Biochemist: A tryptophan stands out at this site on the cyclophilin-type domain of cyp15, a peptidyl-prolyl cis-trans isomerase from Rhizopus delemar. Facing it is a 75-residue minibinder.

The target sequence: LGTSAIIRTTSGDIHMRLFPDAAPKAVENFTTHAKNGYYDNLIFHRVIKGFMIQTGCPFGDGTGGESIWGDDFEDEFSREFRHDRPYTVSMANAGPNTNGSQFFITVAPTTWLDNKHSVFGRVTAGMDVVHSIESAKVDKTNKPLDDIKIINIDI

The starting binder: ESERERQERAEREAEEFKEQLERALEYAEDRQAREQMEFFMRLLDKNPELVDALQEVAKMQPELYELIQRKGKQN

In silico complex, binder last:
């Protein structure tokens, strides 16, 4: 398993470090999907300024996404890797142990997500790209009016 | 709707939602719920136009949503 990734977007590149010891399933899921092109051409479908940017839904509306195993997988909470700072990379879900493919990148500390969402990485470069995406104009569902896409993810 | 009118509406709606959050904080005992409501109020202070977005986030969390929707007991 690699310990870094580059999310290449239509707004630029986001570099991140992965935490395979803390969140081994989330990291395996993310890196395997990335290598298989699962994230290619997916949009950032939910962007809330001051909070986070979210992607990884094959349907582009937050309702989709499978793990590499075909079923949702368990949460992986860490005492070491918390939502204690901006640029935290964490799994989206619909309640306990419902991790699929969707993930988000924070732009503020969001400690109220601790022990509810699995942190599996951190942005190491391209914070300006994250903020460009964060600043997009959105519709009533928080979806950018002009699509912002993952081109691909290099592992 | 003009830009001024959108801004004024957002500011009014944000203030109303902050009042709901303040009332909910009087009853909230769960630490994470309190942290989330406080975070929302700080976001709305800086970005009142986020009111609809944050209400949608709250609606997806049944326990939080119920606290926000209580009218409180009036004396």
């Amino acid at each position: 398993l690699g310990t870094s990734a580059i999310i290449r977007t239509t707004s630029g590149d986001i570099h991140m470090r992965l935490f395979p010891d803390a969140a081994p399933k989330a990291v395996e899921n993310f890196t395997t999907h990335a290598k298989n092109g699962y994230y290619d051409n997916l949009i950032f479908h939910r962007v809330i300024k001051g909070f986070m940017i979210q992607t990884g839904c094959p349907f582009g509306d937050g309702t989709g996404g499978e793990s590499i195993w075909g079923d949702d997988f368990e949460d992986e909470f860490s005492r070491e890797f918390r939502h204690d700072r901006p640029y935290t990379v964490s799994m989206a879900n619909a309640g306990p142990n419902t991790n699929g493919s969707q993930f988000f990148i924070t732009v503020a500390p969001t400690t109220w997500l601790d022990n509810k969402h699995s942190v599996f990485g951190r942005v190491t470069a391209g914070m300006d790209v994250v903020h460009s995406i964060e600043s997009a104009k959105v519709d009533k569902t928080n979806k950018p009016l002009d699509d912002i896409k993952i081109i691909n993810i290099d592992i | 709707e003009s830009e001024r009118e959108r801004q004024e509406r957002a500011e009014r709606e944000a203030e109303e939602f902050k009042e709901q959050l303040e009332r909910a904080l009087e009853y909230a005992e769960d630490r994470q719920a309190r942290e989330q409501m406080e975070f929302f109020m700080r976001l709305l202070d800086k970005n009142p136009e986020l009111v609809d977005a944050l209400q949608e986030v709250a609606k997806m969390q049944p326990e939080l949503y119920e606290l926000i929707q209580r009218k409180g007991k009036q004396n």

How do they meet?

Structural biologist: Every structure and outcome here is computed, with no experimental measurement behind it. That tryptophan is the target's Trp112, and Gln32, Gln36 and Phe39 of the binder's second helix gather around it. Gln32 also hydrogen-bonds to the target backbone at Trp112 and Asp114, while Phe39 reaches the target's Phe51 and Ala108. The binder's Glu35 hydrogen-bonds to target Thr111, and its Leu43 and Leu50 rest against target Gly50 and Lys49, respectively.

Biochemist: Each step changes the running best binder. Does Glu26Ala/Glu56Asp favour binding or disfavour it?

Structural biologist: The prediction disfavours it, so the starting design stays. Neither Glu26 in the first helix nor Glu56 in the third has a steady target contact, yet the variant cannot be placed reliably. The contacts don't explain this.

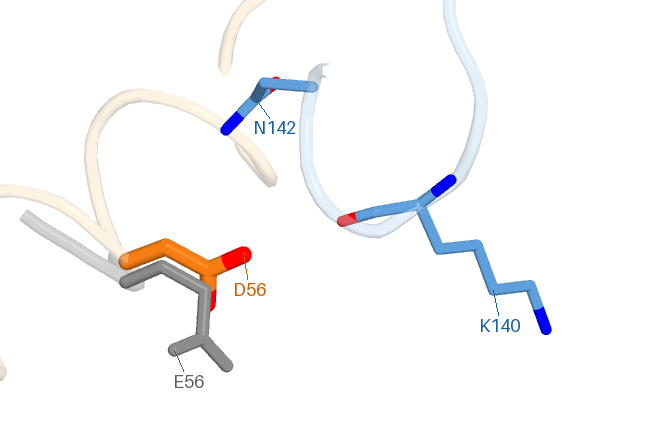
Glu56Asp near target Lys140 and Asn142, with the old side chain gray, the new one orange and target residues blue. In every panel, a dashed line is a polar contact in that particular model; the discussion ignores those that don't recur across predictions.

Biochemist: What does Ala28Ser/Asn47Asp/Glu56Asp/Met60Glu do to binding?

Structural biologist: It strengthens predicted binding and becomes the running best. In the third helix, Met60 has no lasting partner, whereas Glu60 forms a salt bridge with target Arg46. Asp56 now grazes target Lys140, and binder Ala53 settles against target Ile48. In the binder's loops, position 28 stays out of contact and 47 still just brushes target Lys49. The new charge pair is a plausible cause, but no change is isolated.

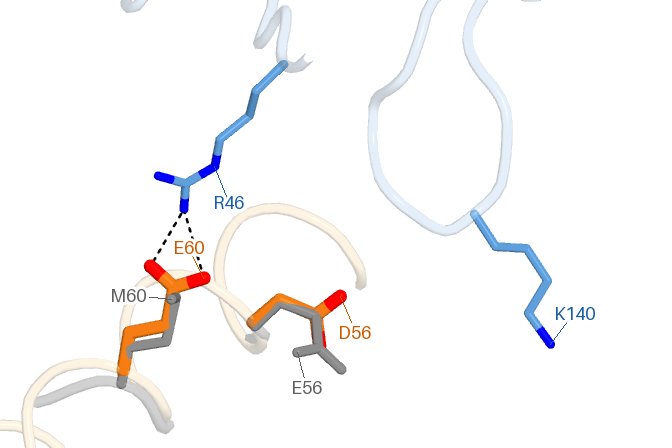
Met60Glu and Glu56Asp with target Arg46 and Lys140.

Biochemist: Does Gln32Asn/Glu35Ser hurt binding?

Structural biologist: Yes, predicted binding suffers badly, and the pair is dropped. The original side chains hydrogen-bond to the target's Thr111, Trp112 and Asp114; the variant has no dependable bound arrangement. Both replacements are polar but shorter, so they may fail to reach those partners.

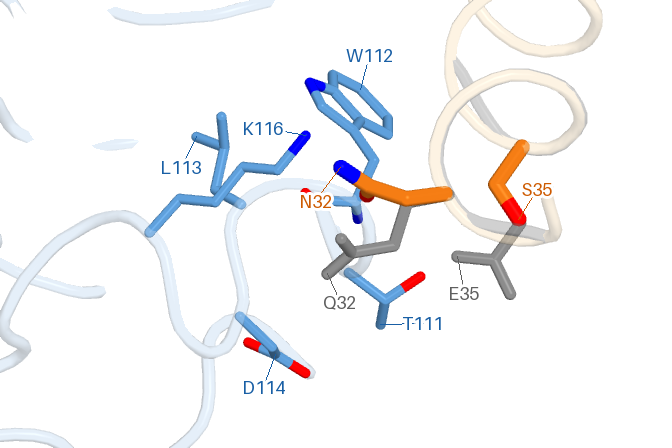
Gln32Asn/Glu35Ser laid onto the earlier design's pose, beside target Thr111, Trp112 and Asp114.

Biochemist: Tighter or looser binding after Leu50Asp/Asp56Glu?

Structural biologist: Much looser, as modelled, so neither is kept. Beforehand, these third-helix residues make only glancing contacts, Leu50 with target Ile48 and Lys49, and Asp56 with target Lys140. Afterwards, the binder's placement is uncertain. Since Glu56 merely restores the starting residue, I suspect the trade of a hydrophobic leucine for a charge, which could also disturb the binder's fold.

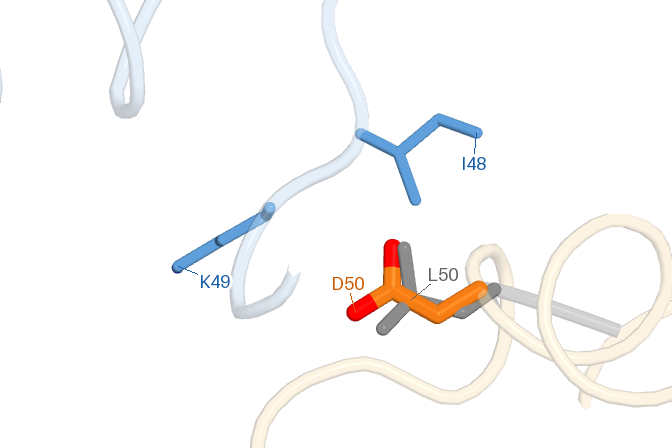
Leu50Asp with target Ile48 and Lys49.

Biochemist: Would you class Lys71Glu as affinity-enhancing, affinity-reducing or neutral?

Structural biologist: Affinity-enhancing in the prediction, and it is carried forward. This fourth-helix position has no steady target contact with either side chain, so the contacts offer no explanation. Reversing the charge might alter longer-range electrostatics, but that is conjecture.

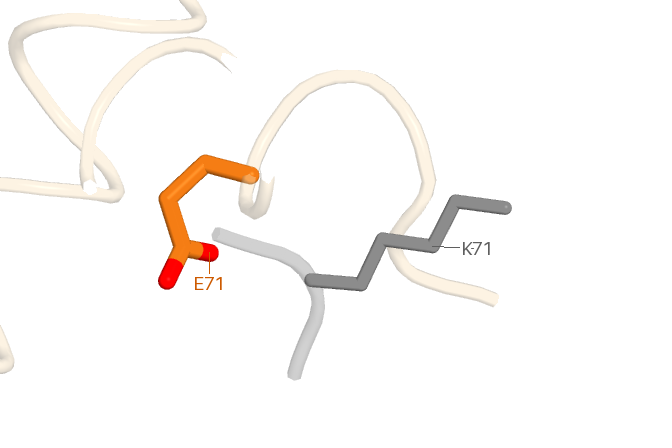
Lys71Glu, with no target residue close enough to draw.

Biochemist: Does Glu19Arg favour binding or disfavour it?

Structural biologist: Neither, it seems: predicted binding is about the same, and the running best keeps Glu19. Both side chains sit on the first helix without engaging the target, which fits the indifference.

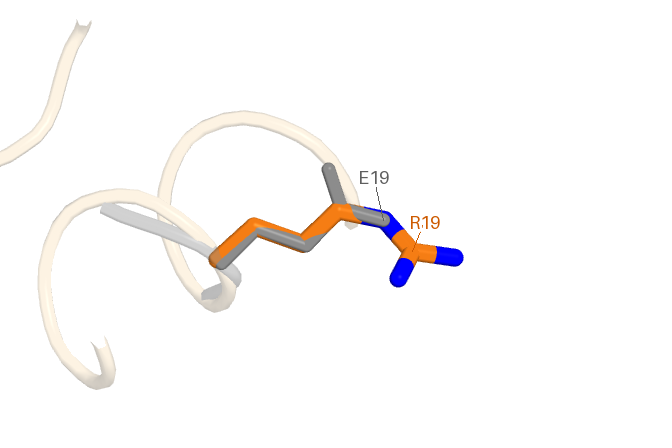
Glu19Arg, with no target residue near enough to show.

Biochemist: What does Gln36Phe/Leu43Lys do to binding?

Structural biologist: It greatly weakens computed binding and is discarded. Phe36 lies against target Trp112, as the glutamine does. Lys43 keeps the contact with target Gly50 and adds a hydrogen bond to its backbone, but the binder shifts on the target. Perhaps the second helix cannot fit these side chains in its old position. An extra hydrogen bond need not mean a better interface.

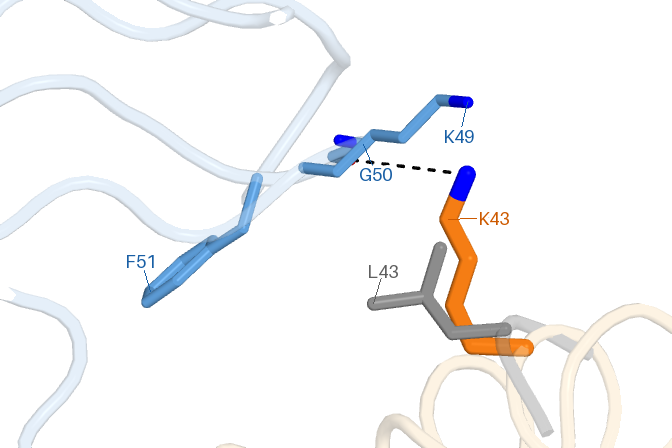
Leu43Lys with target Lys49, Gly50 and Phe51.

Biochemist: Does Gln32Val/Leu54Tyr hurt binding?

Structural biologist: Yes, it hurts predicted binding, so the running best stands. Val32 still touches target Trp112, but its side chain cannot make glutamine's hydrogen bonds. On the third helix, Leu54 only skims target Ile48, whereas Tyr54 rests against it and hydrogen-bonds to the backbone of target Lys49. Binder Asp47 gains a salt bridge with that lysine, and binder Val57 meets Ile48. Meanwhile, the binder's Phe39 and Ala53 lose target Ala108 and Ile48, respectively. The losses seem to outweigh the gains, though I can't divide the blame between the changes.

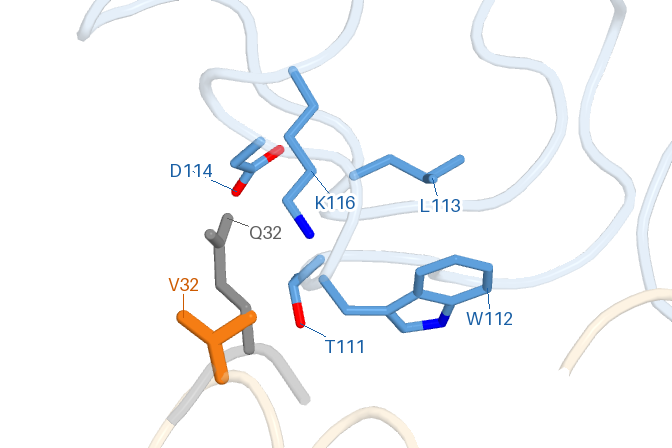
Gln32Val with target Trp112, Asp114 and their neighbours.

Biochemist: Tighter or looser after Leu43His?

Structural biologist: Far looser by prediction, so leucine stays. Leu43 covers target Gly50, and with histidine no convincing complex emerges. Glycine leaves its backbone exposed to close approach, and an aliphatic side chain probably fits there better than a polar ring. That would also fit the earlier variant containing Lys43.

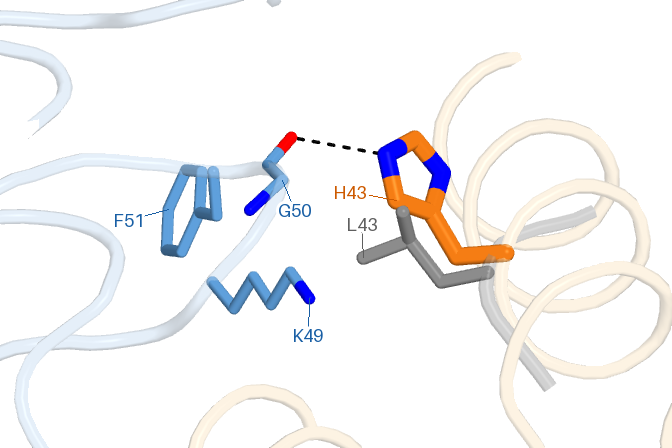
Leu43His with target Lys49, Gly50 and Phe51.

Biochemist: How would you classify Glu13Arg/Val57Ile/Glu66Asp/Gln74Arg?

Structural biologist: Affinity-reducing, as computed, and none is retained. Binder positions 13, 66 and 74 have no persistent target contact before or after. In the third helix, Val57 touches target Phe51; Ile57 also reaches target Ile48, while binder Ala53 loses its contact there. That makes position 57 a suspect, though this step alone cannot separate the changes.

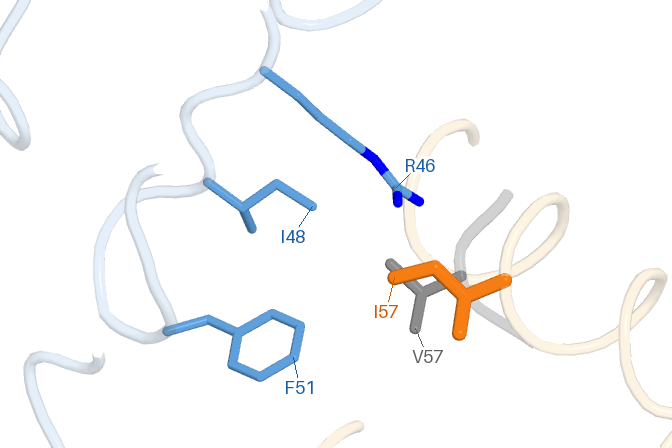
Val57Ile with target Arg46, Ile48 and Phe51.

Biochemist: Does Glu35Trp favour binding or disfavour it?

Structural biologist: It strongly disfavours modelled binding, and Glu35 remains. Glutamate hydrogen-bonds to target Thr111, whereas the tryptophan variant finds no trustworthy position. A bulky indole cannot accept a hydrogen bond as a carboxylate does, and it may crowd this part of the second helix.

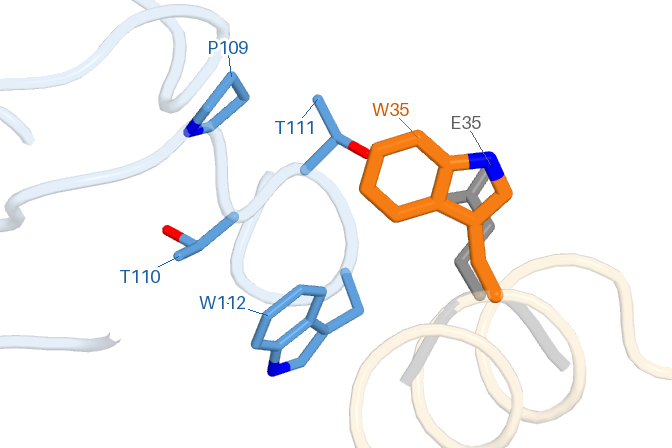
Glu35Trp laid onto the earlier design's pose, beside target Pro109, Thr110, Thr111 and Trp112.

Biochemist: What does Val57Ile do by itself?

Structural biologist: It weakens predicted binding, so valine stays. Again isoleucine adds target Ile48 to the Phe51 contact, and again binder Ala53 loses Ile48. This change is therefore enough to cause a setback. Its extra carbon seems to gain a contact at the expense of a neighbour's fit.

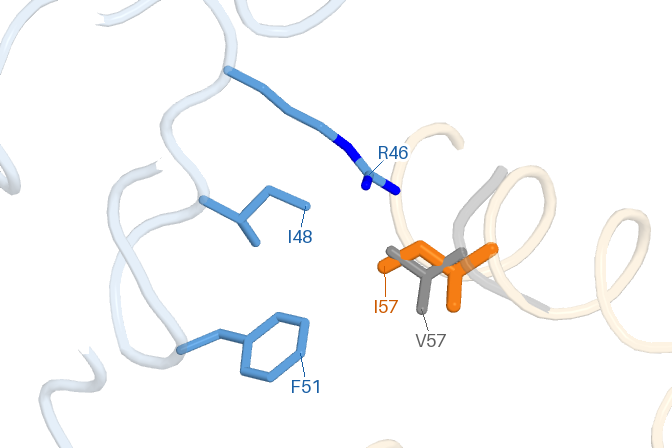
Val57Ile with target Arg46, Ile48 and Phe51.

Biochemist: Does Asp56Tyr hurt binding?

Structural biologist: Yes, severely in the prediction, and it is left behind. Asp56 only brushes the target's Arg46, Lys140 and Asn142, yet with tyrosine the complex is poorly defined. A small acid may suit these polar, positively charged surroundings better than a large aromatic ring.

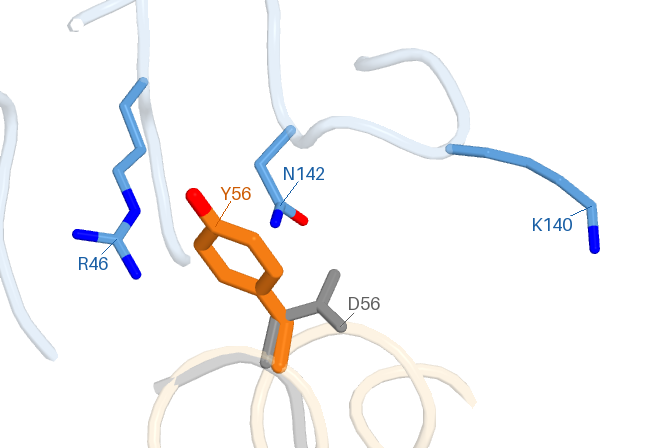
Asp56Tyr laid onto the earlier design's pose, beside target Arg46, Lys140 and Asn142.

Biochemist: Tighter or looser after Phe39Tyr?

Structural biologist: Much looser, as computed, so phenylalanine is retained. In the running best, Phe39 nestles among the target's Phe51, Ala108, Thr110 and Trp112. Tyrosine keeps only Trp112 of those and hydrogen-bonds to the backbone of target Gly50. Binder Gln32 also loses its hydrogen bond to Trp112. Accommodating the hydroxyl probably draws the ring out of a largely nonpolar seat.

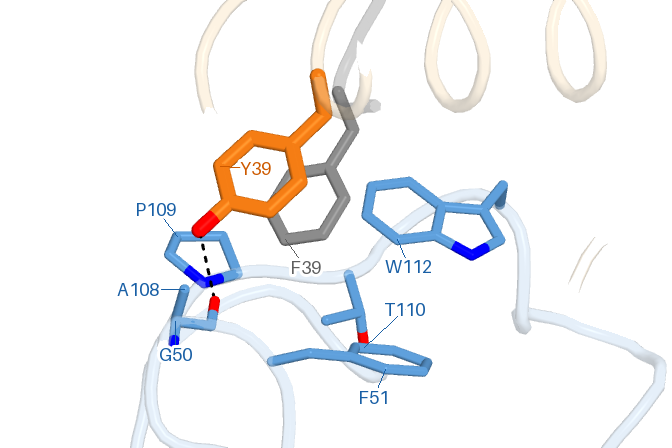
Phe39Tyr with target Gly50, Phe51, Ala108, Thr110 and Trp112.

Biochemist: Is Glu19Arg/Gln61Asp affinity-enhancing, affinity-reducing or neutral?

Structural biologist: It is predicted to enhance affinity, and both changes enter the running best. Gln61, in a loop, lightly touches target Trp112 and Lys116; Asp61 forms a salt bridge with that lysine. Binder Phe40 also comes against Trp112. Position 19 remains out of contact, and Glu19Arg alone is about neutral, so Gln61Asp is the likely source of the gain.

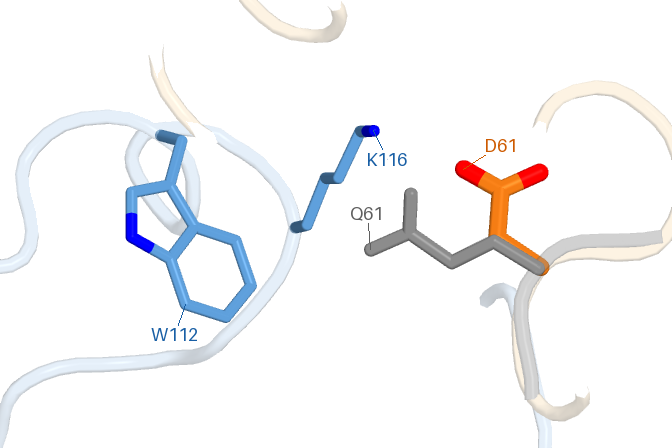
Gln61Asp with target Trp112 and Lys116.

Biochemist: Does Gln32Met/Glu35Pro/Phe39Val/Leu50Pro favour binding or disfavour it?

Structural biologist: It heavily disfavours predicted binding and is set aside. The original residues supply hydrogen bonds around target Trp112, the aromatic ring beside it and a contact with target Lys49. The variant has no credible docked position. Those polar groups and the ring are gone, and prolines may disrupt both helices, but their separate effects are unknown.

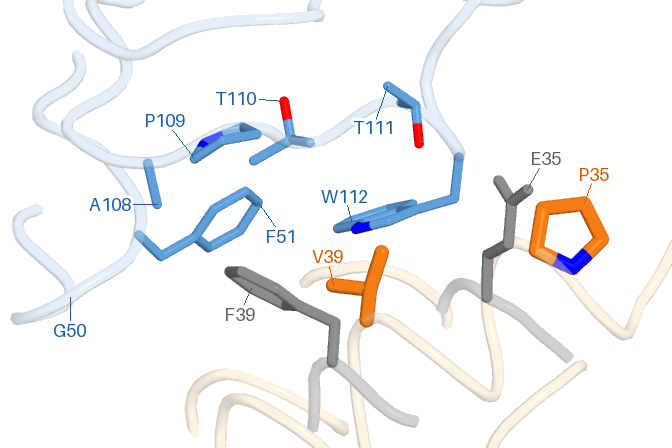
Phe39Val and Glu35Pro laid onto the earlier design's pose, beside target Phe51, Ala108, Thr111 and Trp112.

Biochemist: What does Gln36Glu do to binding?

Structural biologist: It weakens modelled binding, so Gln36 stays. Either side chain lies against target Trp112, but with glutamate, binder Phe39 loses target Thr110 and binder Phe40 loses Trp112. The shape hardly changes, so I infer that a negative charge beside the indole unsettles the neighbouring contacts.

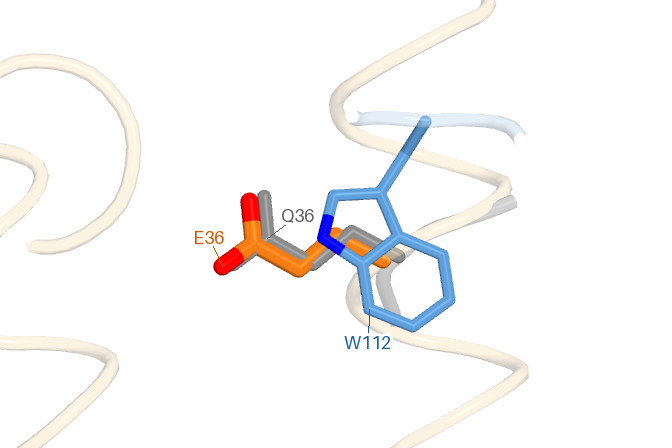
Gln36Glu with target Trp112.

Biochemist: Which design is best overall?

Structural biologist: The one carrying Glu19Arg/Ala28Ser/Asn47Asp/Glu56Asp/Met60Glu/Gln61Asp/Lys71Glu. Its predicted binding is far better than the starting design's, and its interface is modelled with confidence.

Its sequence: ESERERQERAEREAEEFKRQLERALEYSEDRQAREQMEFFMRLLDKDPELVDALQDVAKEDPELYELIQREGKQN

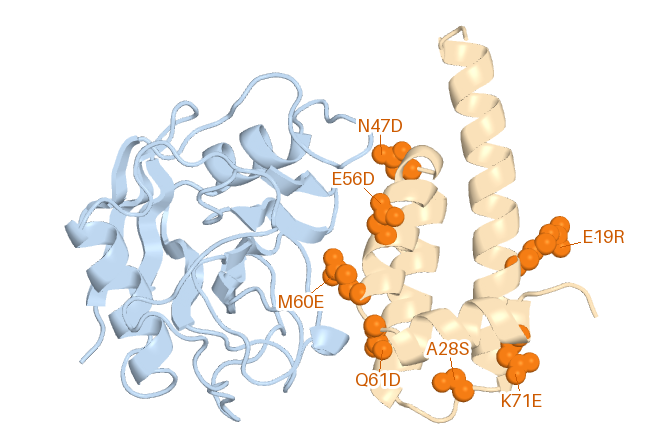
The whole final complex, with the target pale blue, the binder pale orange and side chains that differ from the start as orange spheres.

Biochemist: So what does this target want from a binder?

Structural biologist: The predictions favour a helix that surrounds target Trp112, with phenylalanine at binder position 39, Phe40 alongside and a neutral Gln36. They favour long polar side chains at 32 and 35: glutamine for the target backbone, glutamate for target Thr111. The binder's Leu43, Leu50, Ala53 and Val57 provide closely fitted aliphatic cover for the target stretch from Ile48 to Phe51. Acids at binder positions 60 and 61 pair with target Arg46 and Lys116, although each arrives with other changes. Glu71 is also favoured, without a direct contact.

They argue against a hydroxyl on the binder's Phe39, a negative charge at 36, histidine at 43, large aromatics at 35 or 56, and even the small enlargement to isoleucine at 57. Less directly, the combined changes caution against shortening 32 and 35, charging 43 or 50, or putting proline in the contacting helices. Here, a new contact that costs existing ones tends to leave predicted binding worse.